# Antibody Fv variants against a Streptomyces CPCC domain protein

The target is a cysteine-rich CPCC domain-containing protein from Streptomyces.

Target sequence (residues cited without a prefix): MTGPRHHPAPPPPPLPPLEELLPCPCCGHRTLGELWAYEICPVCYWEEDPFQLRHPTSGGGPNHGLSLIEAQANYRRIGAVTEEMRRYVRPPRDDEPVDPGFRPADPGRDPFEQGPAHDPMPGDLTTLYYWRPTYWRRHLAP

Starting Fv (heavy chain H: and light chain L:, each numbered sequentially): VH: QITLKESGPTLVKPTQTLTLTCTFSGFSLSDGEVRLSWIRQPPGKALEWLASISGADIKFYNPSLKSRLTVTKDTSKNQVVLTMTNMDPVDTATYYCARIGSYGFVYWGQGTLVTVSS VL: DIQMTQSPSSLSTSVGDRVTITCRASQDIKSNFAWYQQKPGKAPKLLIYDASNLESGVASRFSGSGSGTDFTFTISSLQPEDVATYFCQQRLKGRFTFGQGTKLEIK

Folding the sequences together gives this model.
């Protein structure tokens, strides 16, 4: 035996400094390294899509018909966006905290855009996070 | 029926700026979830992704080429435009416009060969 | 960037033979992976998405398997119309990268 059960852990991917990591809109954990690069979150398996963040009830986009609100509910229930993806996810690391103030999207509370996305994007794309006090639509009624 | 078609010059001199237009039908960029990409293929070589633009005007560039690339859209004309500065003979390639969906690049234009030579 | 290394670079075999092509990703991409077919003078055609799922209208003789870093594409019984270049793609990140391709020919 001298081939130990040696699974050299793959080297961890280089992470940017913590203050530069961006929150996944599905699980809230700061896991994404580049703003709006359509990355897949390693904790919940949500594929980042600014359209689905702006329209969280929409099944359009890269998440195979799953809306952000549905994915958020699934994550709370089973730890992944779908049952099928549970085998691919991992628990959040200690250096992947939940973004302050994160909570599931609620169209009855949060003033999301109505209808097609014809309005220009805000200049600061970090203002799309509906749970932050910097949310670009925070002064509107739902 | 979804279609895409690339148009622009087929011959460009070194140092010039290339401008290519993708004209499409069967969908609209007023749909913010739609993403179009520019992908090139030098003769006999691998495909190289250049840039993407969404109906929500999210632009995303290949980092090795970002300083030379600009992608824009004209939603009313059903067009996406790629501009690439300081062309060099190594940039000779077939340039494709393609639409990505949940599963990959399903819809492609026919491609346009751009030759860069004196 | 995630490099995709494909082998073999070319393959010449007979009608009816089983064909196997492999692709290796430089990092774990799970199943965020696709196979394309490109015939001479044509745009690529998506064959397999999420590593193992056939795109609509693709013949059942094509299949894919693998996850993580090692992926395999198989044609169970080569047909004359399968002469093409085949290449892989990662889509873990929106900075898509492609393998160099495998040129498939019939003896």
């Amino acid at each position: 035996m001298t081939g130990p059960r040696h699974h050299p852990a793959p080297p961890p991917p280089p992470l940017p400094p913590l203050e530069e990591l961006l929150p996944c809109p599905c699980c809230g954990h700061r896991t994404l390294g580049e703003l709006w690069a359509y990355e897949i979150c390693p904790v919940c398996y949500w594929e980042e899509d600014p359209f689905q963040l702006r329209h969280p009830t929409s099944g359009g986009g890269p998440n195979h018909g799953l809306s952000l609100i549905e994915a958020q509910a699934n994550y709370r229930r089973i730890g992944a966006v779908t049952e099928e993806m549970r085998r691919y996810v991992r628990p959040p690391r200690d250096d992947e905290p939940v973004d302050p103030g994160f909570r599931p999207a609620d169209p009855g509370r949060d003033p999301f855009e109505q209808g097609p996305a014809h309005d220009p994007m805000p200049g600061d794309l970090t203002t799309l996070y509906y749970w932050r006090p910097t949310y670009w639509r925070r002064h509107l009624a739902p | 029926q979804i279609t895409l078609k690339e148009s622009g010059p087929t011959l460009v001199k070194p140092t010039q700026t290339l401008t290519l237009t993708c004209t499409f039908s069967g969908f609209s960029l007023s749909d913010g979830e739609v993403r179009l990409s520019w992908i090139r293929q030098p003769p006999g070589k691998a495909l190289e992704w250049l840039a993407s633009i969404s109906g929500a005007d999210i632009k995303f560039y290949n980092p090795s080429l970002k300083s030379r690339l600009t992608v824009t859209k004209d939603t009313s004309k059903n067009q996406v435009v790629l501009t690439m500065t300081n062309m060099d003979p190594v940039d000779t390639a077939t340039y494709y416009c393609a639409r990505i969906g949940s599963y990959g690049f399903v819809y492609w234009g026919q491609g346009t060969l751009v030759t860069v030579s004196s | 960037d995630i490099q995709m290394t494909q082998s073999p670079s070319s393959l010449s075999t007979s009608v009816g033979d089983r064909v196997t092509i492999t692709c290796r990703a430089s990092q774990d991409i799970k199943s965020n992976f696709a196979w394309y077919q490109q015939k001479p003078g044509k745009a690529p055609k998506l064959l397999i998405y999420d590593a193992s799922n056939l795109e609509s209208g693709v013949a059942s003789r094509f299949s894919g398997s693998g996850s993580g870093t090692d992926f395999t594409f198989t044609i169970s019984s080569l047909q004359p119309e399968d002469v093409a270049t085949y290449f892989c793609q990662q889509r873990l990140k929106g900075r898509f990268t492609f393998g160099q391709g495998t040129k498939l020919e019939i003896k």

None of these binders has been made or assayed, so every structure and outcome is a prediction.

## Design 1: H:Phe60Leu

H:Phe60, in CDR-H2, rests against Glu34 and Ala37. With leucine in its place, the Fv ranks better than the start and becomes the working design. H:Leu60 keeps the Ala37 contact, and nearby H:Ile58 now reaches Tyr38. The smaller side chain may let CDR-H2 settle closer to this target loop.

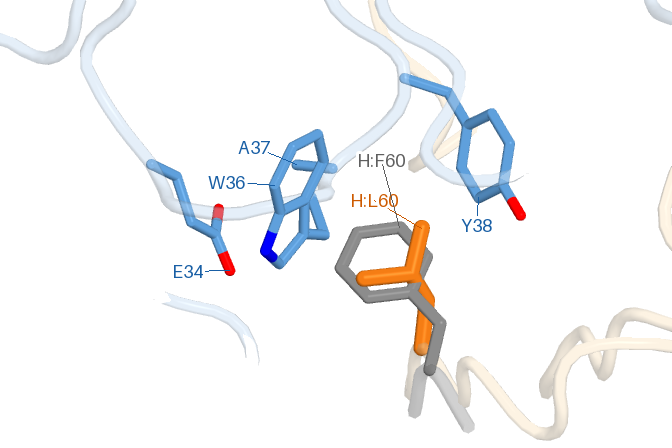
H:Phe60Leu beside Glu34, Ala37 and Tyr38, with the old side chain gray, the new one orange and target residues blue. The close-ups each come from a single predicted structure, whose polar contacts are dashed; some don't hold up in repeat predictions, and the text doesn't count them.

## Design 2: H:Ser30Thr

This mutation adds a methyl group to a CDR-H1 serine that only grazes His118. The ranking is essentially unchanged, and serine stays. Threonine brushes Ala117, while elsewhere H:Ile58 gains Leu125 and L:Ser31 loses a hydrogen bond to Tyr45. The position seems too peripheral for so small a change to matter.

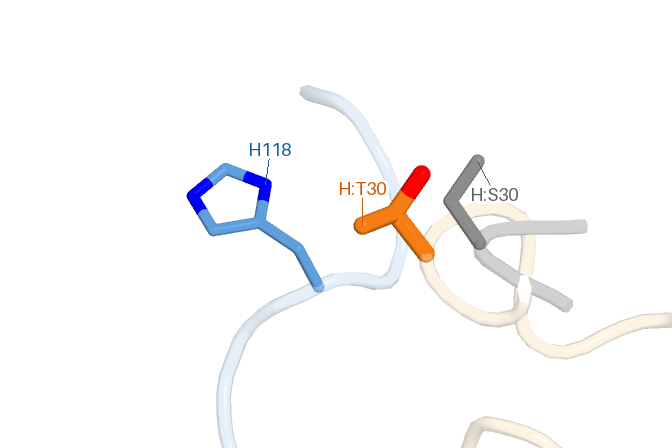
H:Ser30Thr near the target's His118.

## Design 3: H:Tyr103Val

Valine replaces the CDR-H3 tyrosine that lies against His64. Predicted affinity holds about level, and the mutation is not kept. Valine hardly reaches His64, which suggests that the aromatic contact contributes little.

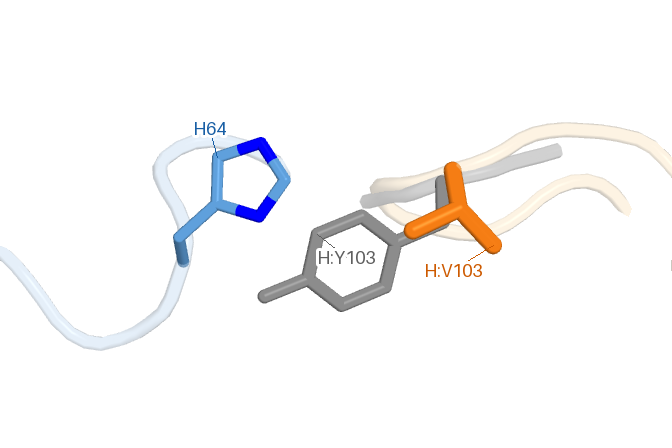
H:Tyr103Val next to the target's His64.

## Design 4: H:Ala56Tyr and L:Ser31Pro

H:Ala56 in CDR-H2 has only a glancing contact with Met121, while L:Ser31 in CDR-L1 hydrogen-bonds to Tyr45 and touches Tyr88. Changing them to tyrosine and proline is expected to enhance affinity greatly, and both enter the working design.

H:Tyr56 spreads across Met121 and the helical residues Pro50, Phe51 and Arg54. L:Pro31 gives up the hydrogen bond but sits against Tyr45 and Tyr88, and H:Ile58 loses Tyr38. Both new rings plausibly bury more nonpolar surface, though their shares of the gain cannot be separated.

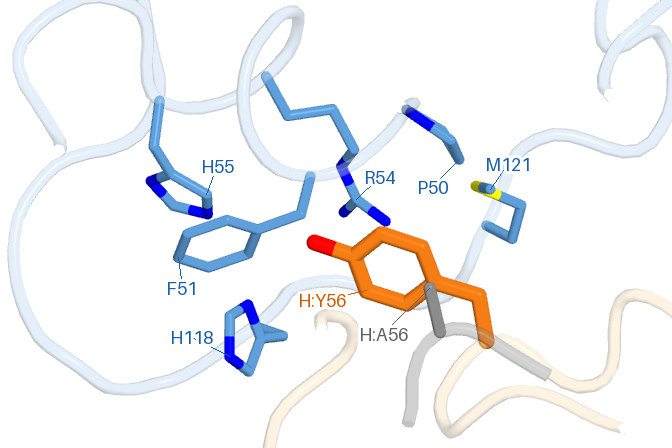
H:Ala56Tyr among the target's Pro50, Phe51, Arg54 and Met121.

## Design 5: H:Arg35His and L:Leu92Gly

H:Arg35 in CDR-H1 leans on Tyr38 and forms a salt bridge with Glu47. L:Leu92 in CDR-L3 shares a backbone hydrogen bond with Ile40. The double mutant is far inferior by the score and is dropped.

Histidine touches Trp36 instead of arginine's partners, and glycine merely skims Ala37 through Glu39. H:Tyr56 also trades Pro50 for a hydrogen bond to His55. The missing salt bridge, a more flexible CDR-L3, or both could be responsible.

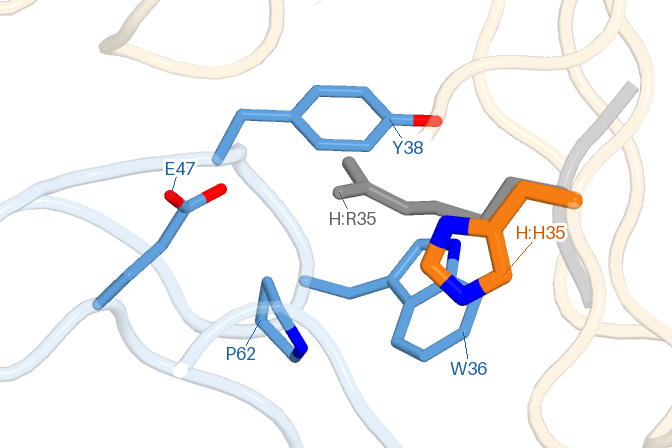
H:Arg35His with the target's Trp36, Tyr38 and Glu47.

## Design 6: H:Ser54Phe and H:Leu60Ile

Both mutations fall in CDR-H2, where H:Ser54 just reaches Tyr38 and H:Leu60 contacts Ala37 and Tyr38. The pair ranks far worse than the working design, and neither is kept.

Phenylalanine meets Tyr38, isoleucine retains only Ala37, and H:Ile58 loses Trp36, although L:Lys93 gains a salt bridge with Glu39. A bulky ring or a β-branched side chain may disturb the fit against this target loop.

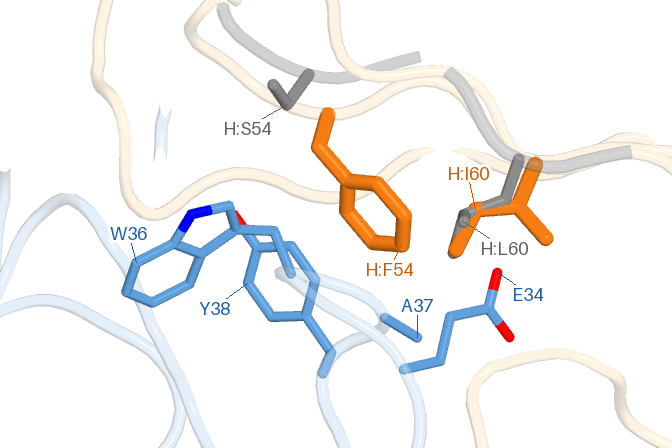
H:Ser54Phe and H:Leu60Ile beside the target's Trp36, Ala37 and Tyr38.

## Design 7: L:Lys93Asp

This mutation reverses the charge of a CDR-L3 residue that touches Glu39. The result is superior by the score and becomes the working design.

Aspartate still touches Glu39. Elsewhere, H:Tyr56 exchanges its packing against Arg54 for a hydrogen bond, H:Ile58 gains Leu125, and L:Asn32 loses Ile40. The local contact does not explain the improvement, since neighboring carboxylates would ordinarily repel.

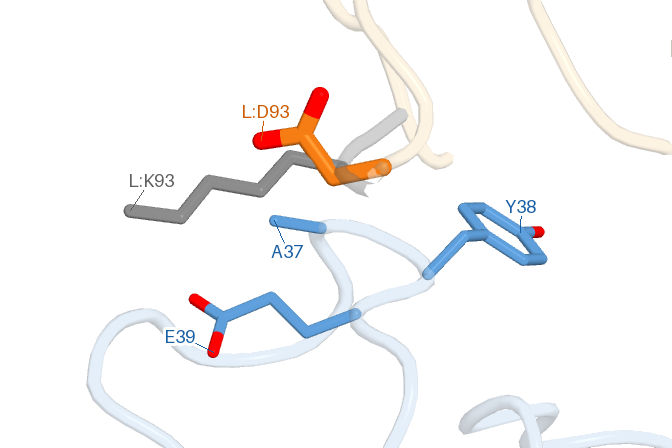
L:Lys93Asp alongside the target's Ala37, Tyr38 and Glu39.

## Design 8: H:Glu33Ser and H:Tyr103Lys

H:Glu33 in CDR-H1 lies against Phe51 and Gly60, and H:Tyr103 against His64. Substituting serine and lysine leaves the ranking about the same, so the working design stands.

Serine keeps Phe51, while lysine has little contact with His64. H:Ser102 loses a hydrogen bond to the His64 backbone, but L:Tyr49 moves against that histidine, perhaps compensating. Neither original side chain appears essential.

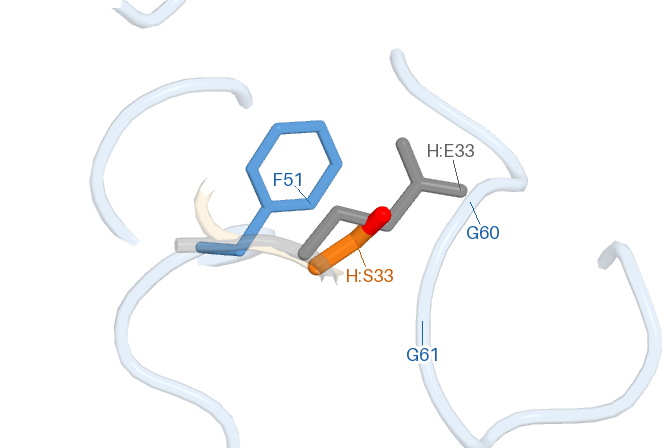
H:Glu33Ser near the target's Phe51, Gly60 and Gly61.

## Design 9: H:Tyr56Val and L:Lys30Phe

H:Tyr56 covers Pro50, Phe51 and Met121 and hydrogen-bonds to Arg54, while L:Lys30 in CDR-L1 rests on Tyr88. Together, the mutations are expected to reduce affinity sharply, and they are discarded.

Valine holds only Met121, and phenylalanine scarcely meets Tyr88. H:Ile58 shifts its contacts, and H:Ser102 loses Pro62. Valine is probably too short to reach the helix, but the light-chain change may also cost something.

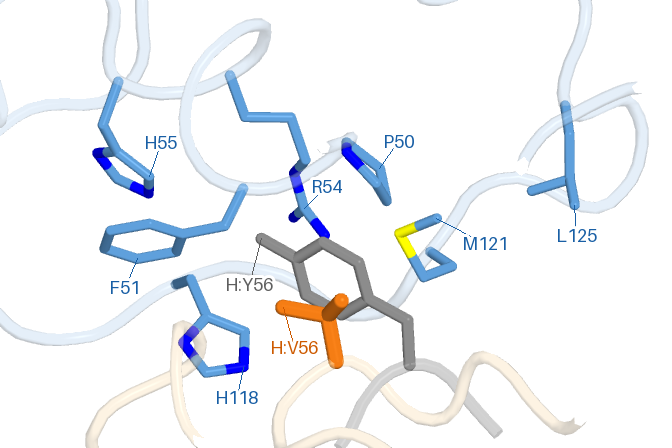
H:Tyr56Val with the target's Pro50, Phe51, Arg54 and Met121.

## Design 10: H:Glu33Ala and L:Arg95Asn

H:Glu33 contacts Phe51 and Gly60, and L:Arg95 in CDR-L3 forms a salt bridge with Glu34. This design ranks worse and is set aside.

Alanine retains Phe51, asparagine finds no lasting partner, and H:Tyr56 loses its hydrogen bond to Arg54. Because shortening H:Glu33 is tolerated in design 8, the lost salt bridge is the likelier cause, though neither mutation is tried alone.

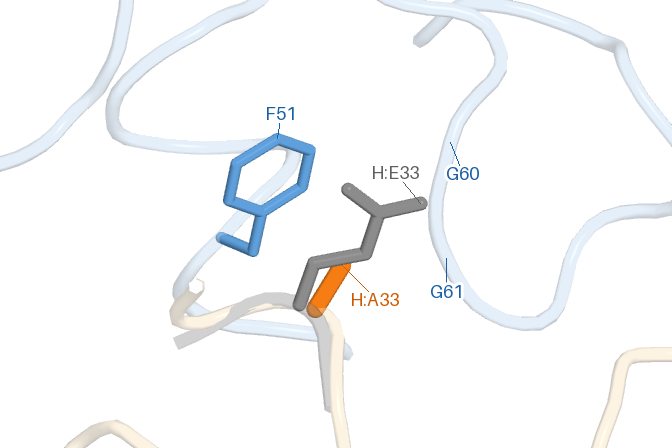
H:Glu33Ala beside the target's Phe51, Gly60 and Gly61.

## Design 11: H:Arg35Leu and H:Ser54Arg

H:Arg35 pairs with Glu47 and contacts Tyr38, which H:Ser54 lightly brushes. By the score, the double mutant is far inferior, and the working design is unchanged.

Both new side chains touch Tyr38, and H:Arg54 forms a salt bridge with Asp49. The Glu47 bridge disappears, as does the hydrogen bond from H:Tyr56 to the target's Arg54. The new ion pair may be a poor substitute for the old one, or the long arginine may crowd its neighbors.

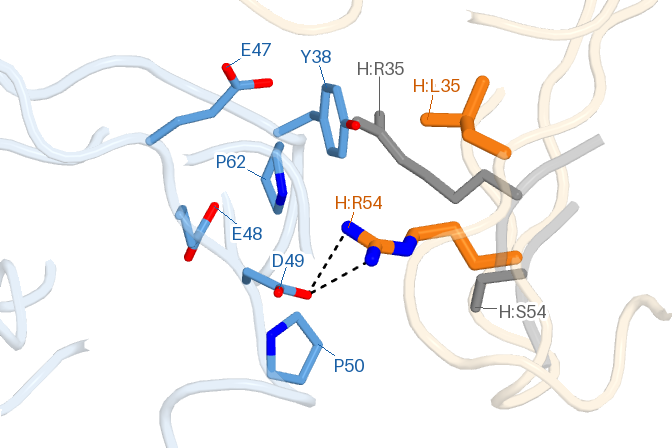
H:Arg35Leu and H:Ser54Arg near the target's Tyr38, Glu47 and Asp49.

## Design 12: H:Tyr103His

Histidine puts a smaller ring where H:Tyr103 meets His64. No appreciable change in affinity is predicted, and tyrosine remains. The new ring makes only marginal contact, and H:Ser102 loses its hydrogen bond to the His64 backbone, apparently at little cost.

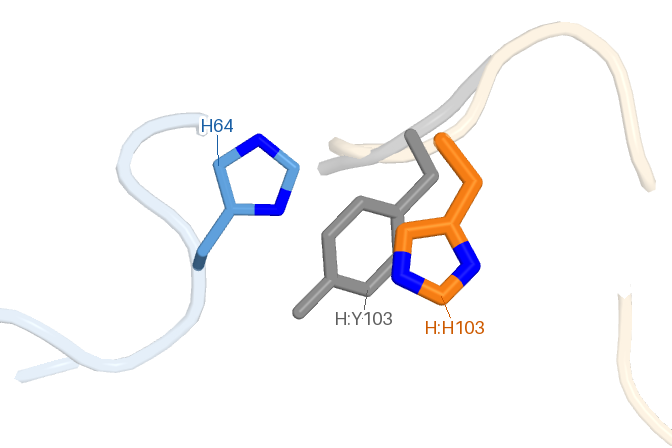
H:Tyr103His next to the target's His64.

## Design 13: H:Arg35Leu and H:Tyr56Asp

H:Arg35 engages Tyr38 and Glu47, while H:Tyr56 engages Pro50, Phe51, Arg54 and Met121. With leucine and aspartate there, the Fv ranks far worse and is rejected.

Leucine preserves the Tyr38 contact but cannot pair with Glu47. Aspartate keeps Met121 and forms a salt bridge with Arg54, yet loses Pro50 and Phe51. The added ion pair seems unable to offset these combined losses.

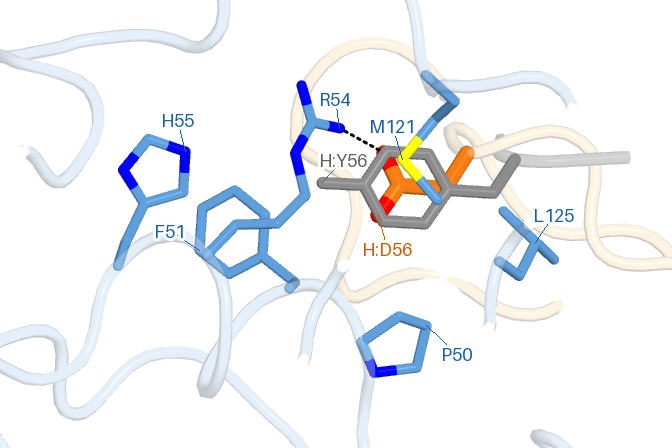
H:Tyr56Asp among the target's Pro50, Phe51, Arg54 and Met121.

## Design 14: H:Tyr103Val

Valine again replaces the tyrosine against His64, now with the mutations of designs 4 and 7 present. It ranks about level with the working design and is not adopted. The His64 contact fades and H:Ser102 loses its bond to that residue's backbone, so the tolerance seen in design 3 appears to persist.

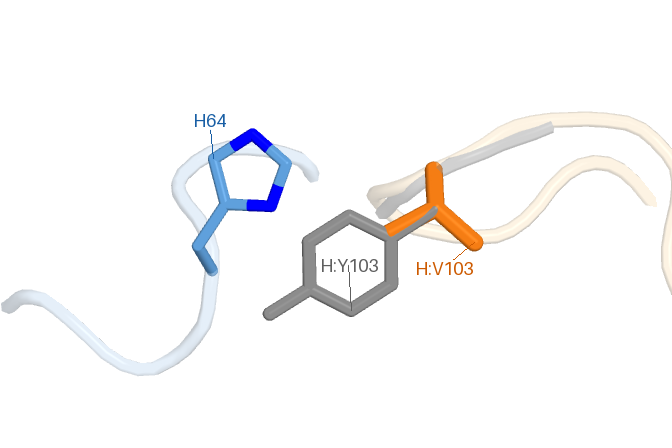
H:Tyr103Val with the target's His64.

## Design 15: H:Tyr103Glu

Glutamate brings a negative charge to the spot where tyrosine touches His64. The two designs are comparable by the score, and tyrosine is retained.

Glutamate makes scant contact, and H:Ser102 loses the same hydrogen bond, while L:Tyr49 meets His64 and H:Tyr56 settles against Arg54. Tolerance of either charge suggests an exposed position at the rim of the interface.

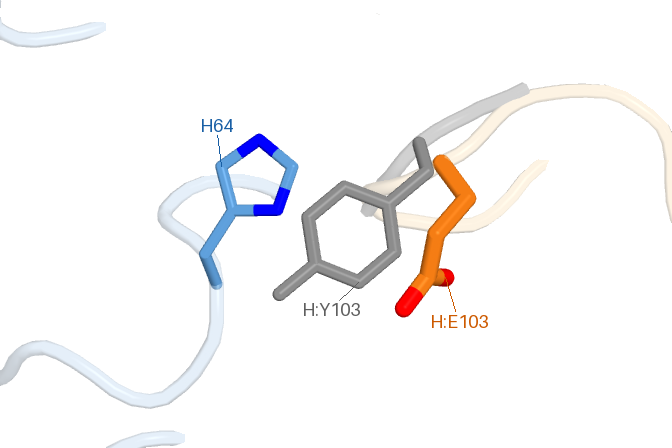
H:Tyr103Glu beside the target's His64.

## What this target wants from a binder

The best overall is design 7, which ranks far better than the start and has a confidently predicted interface. It carries H:Phe60Leu, H:Ala56Tyr, L:Ser31Pro and L:Lys93Asp.

Final Fv: VH: QITLKESGPTLVKPTQTLTLTCTFSGFSLSDGEVRLSWIRQPPGKALEWLASISGYDIKLYNPSLKSRLTVTKDTSKNQVVLTMTNMDPVDTATYYCARIGSYGFVYWGQGTLVTVSS VL: DIQMTQSPSSLSTSVGDRVTITCRASQDIKPNFAWYQQKPGKAPKLLIYDASNLESGVASRFSGSGSGTDFTFTISSLQPEDVATYFCQQRLDGRFTFGQGTKLEIK

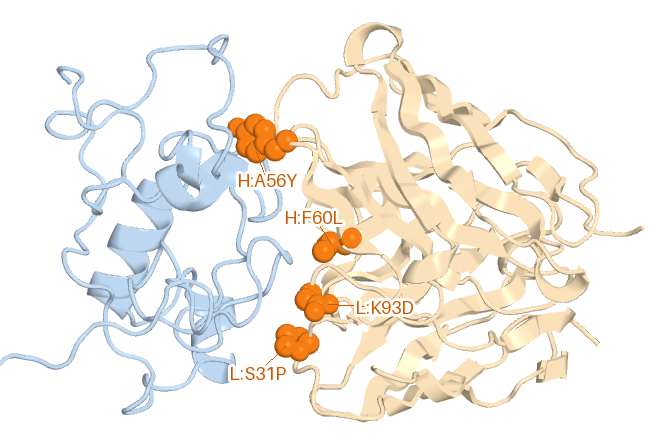
The final complex, with the target pale blue, the binder pale orange and side chains that differ from the start as orange spheres.

The predictions favor a large aromatic residue, H:Tyr56, spanning Pro50, Phe51 and Met121 and hydrogen-bonding to Arg54, together with L:Pro31 against Tyr45 and Tyr88. They also favor long, positive side chains at two acidic sites: H:Arg35 at Glu47 and L:Arg95 at Glu34. All four preferences are inferred from paired mutations.

Single mutations support H:Leu60 over phenylalanine beside Ala37, and L:Asp93 over lysine, although the reason for the latter is unclear. H:Tyr103 accepts varied replacements without gain, and H:Glu33 appears to tolerate serine.

The predictions disfavor combinations that remove either arginine, shrink H:Tyr56 or put a bulky residue in place of H:Ser54. Where such designs form a new salt bridge, they still rank far worse, so the favored binder keeps its existing ion pairs and its nonpolar packing together.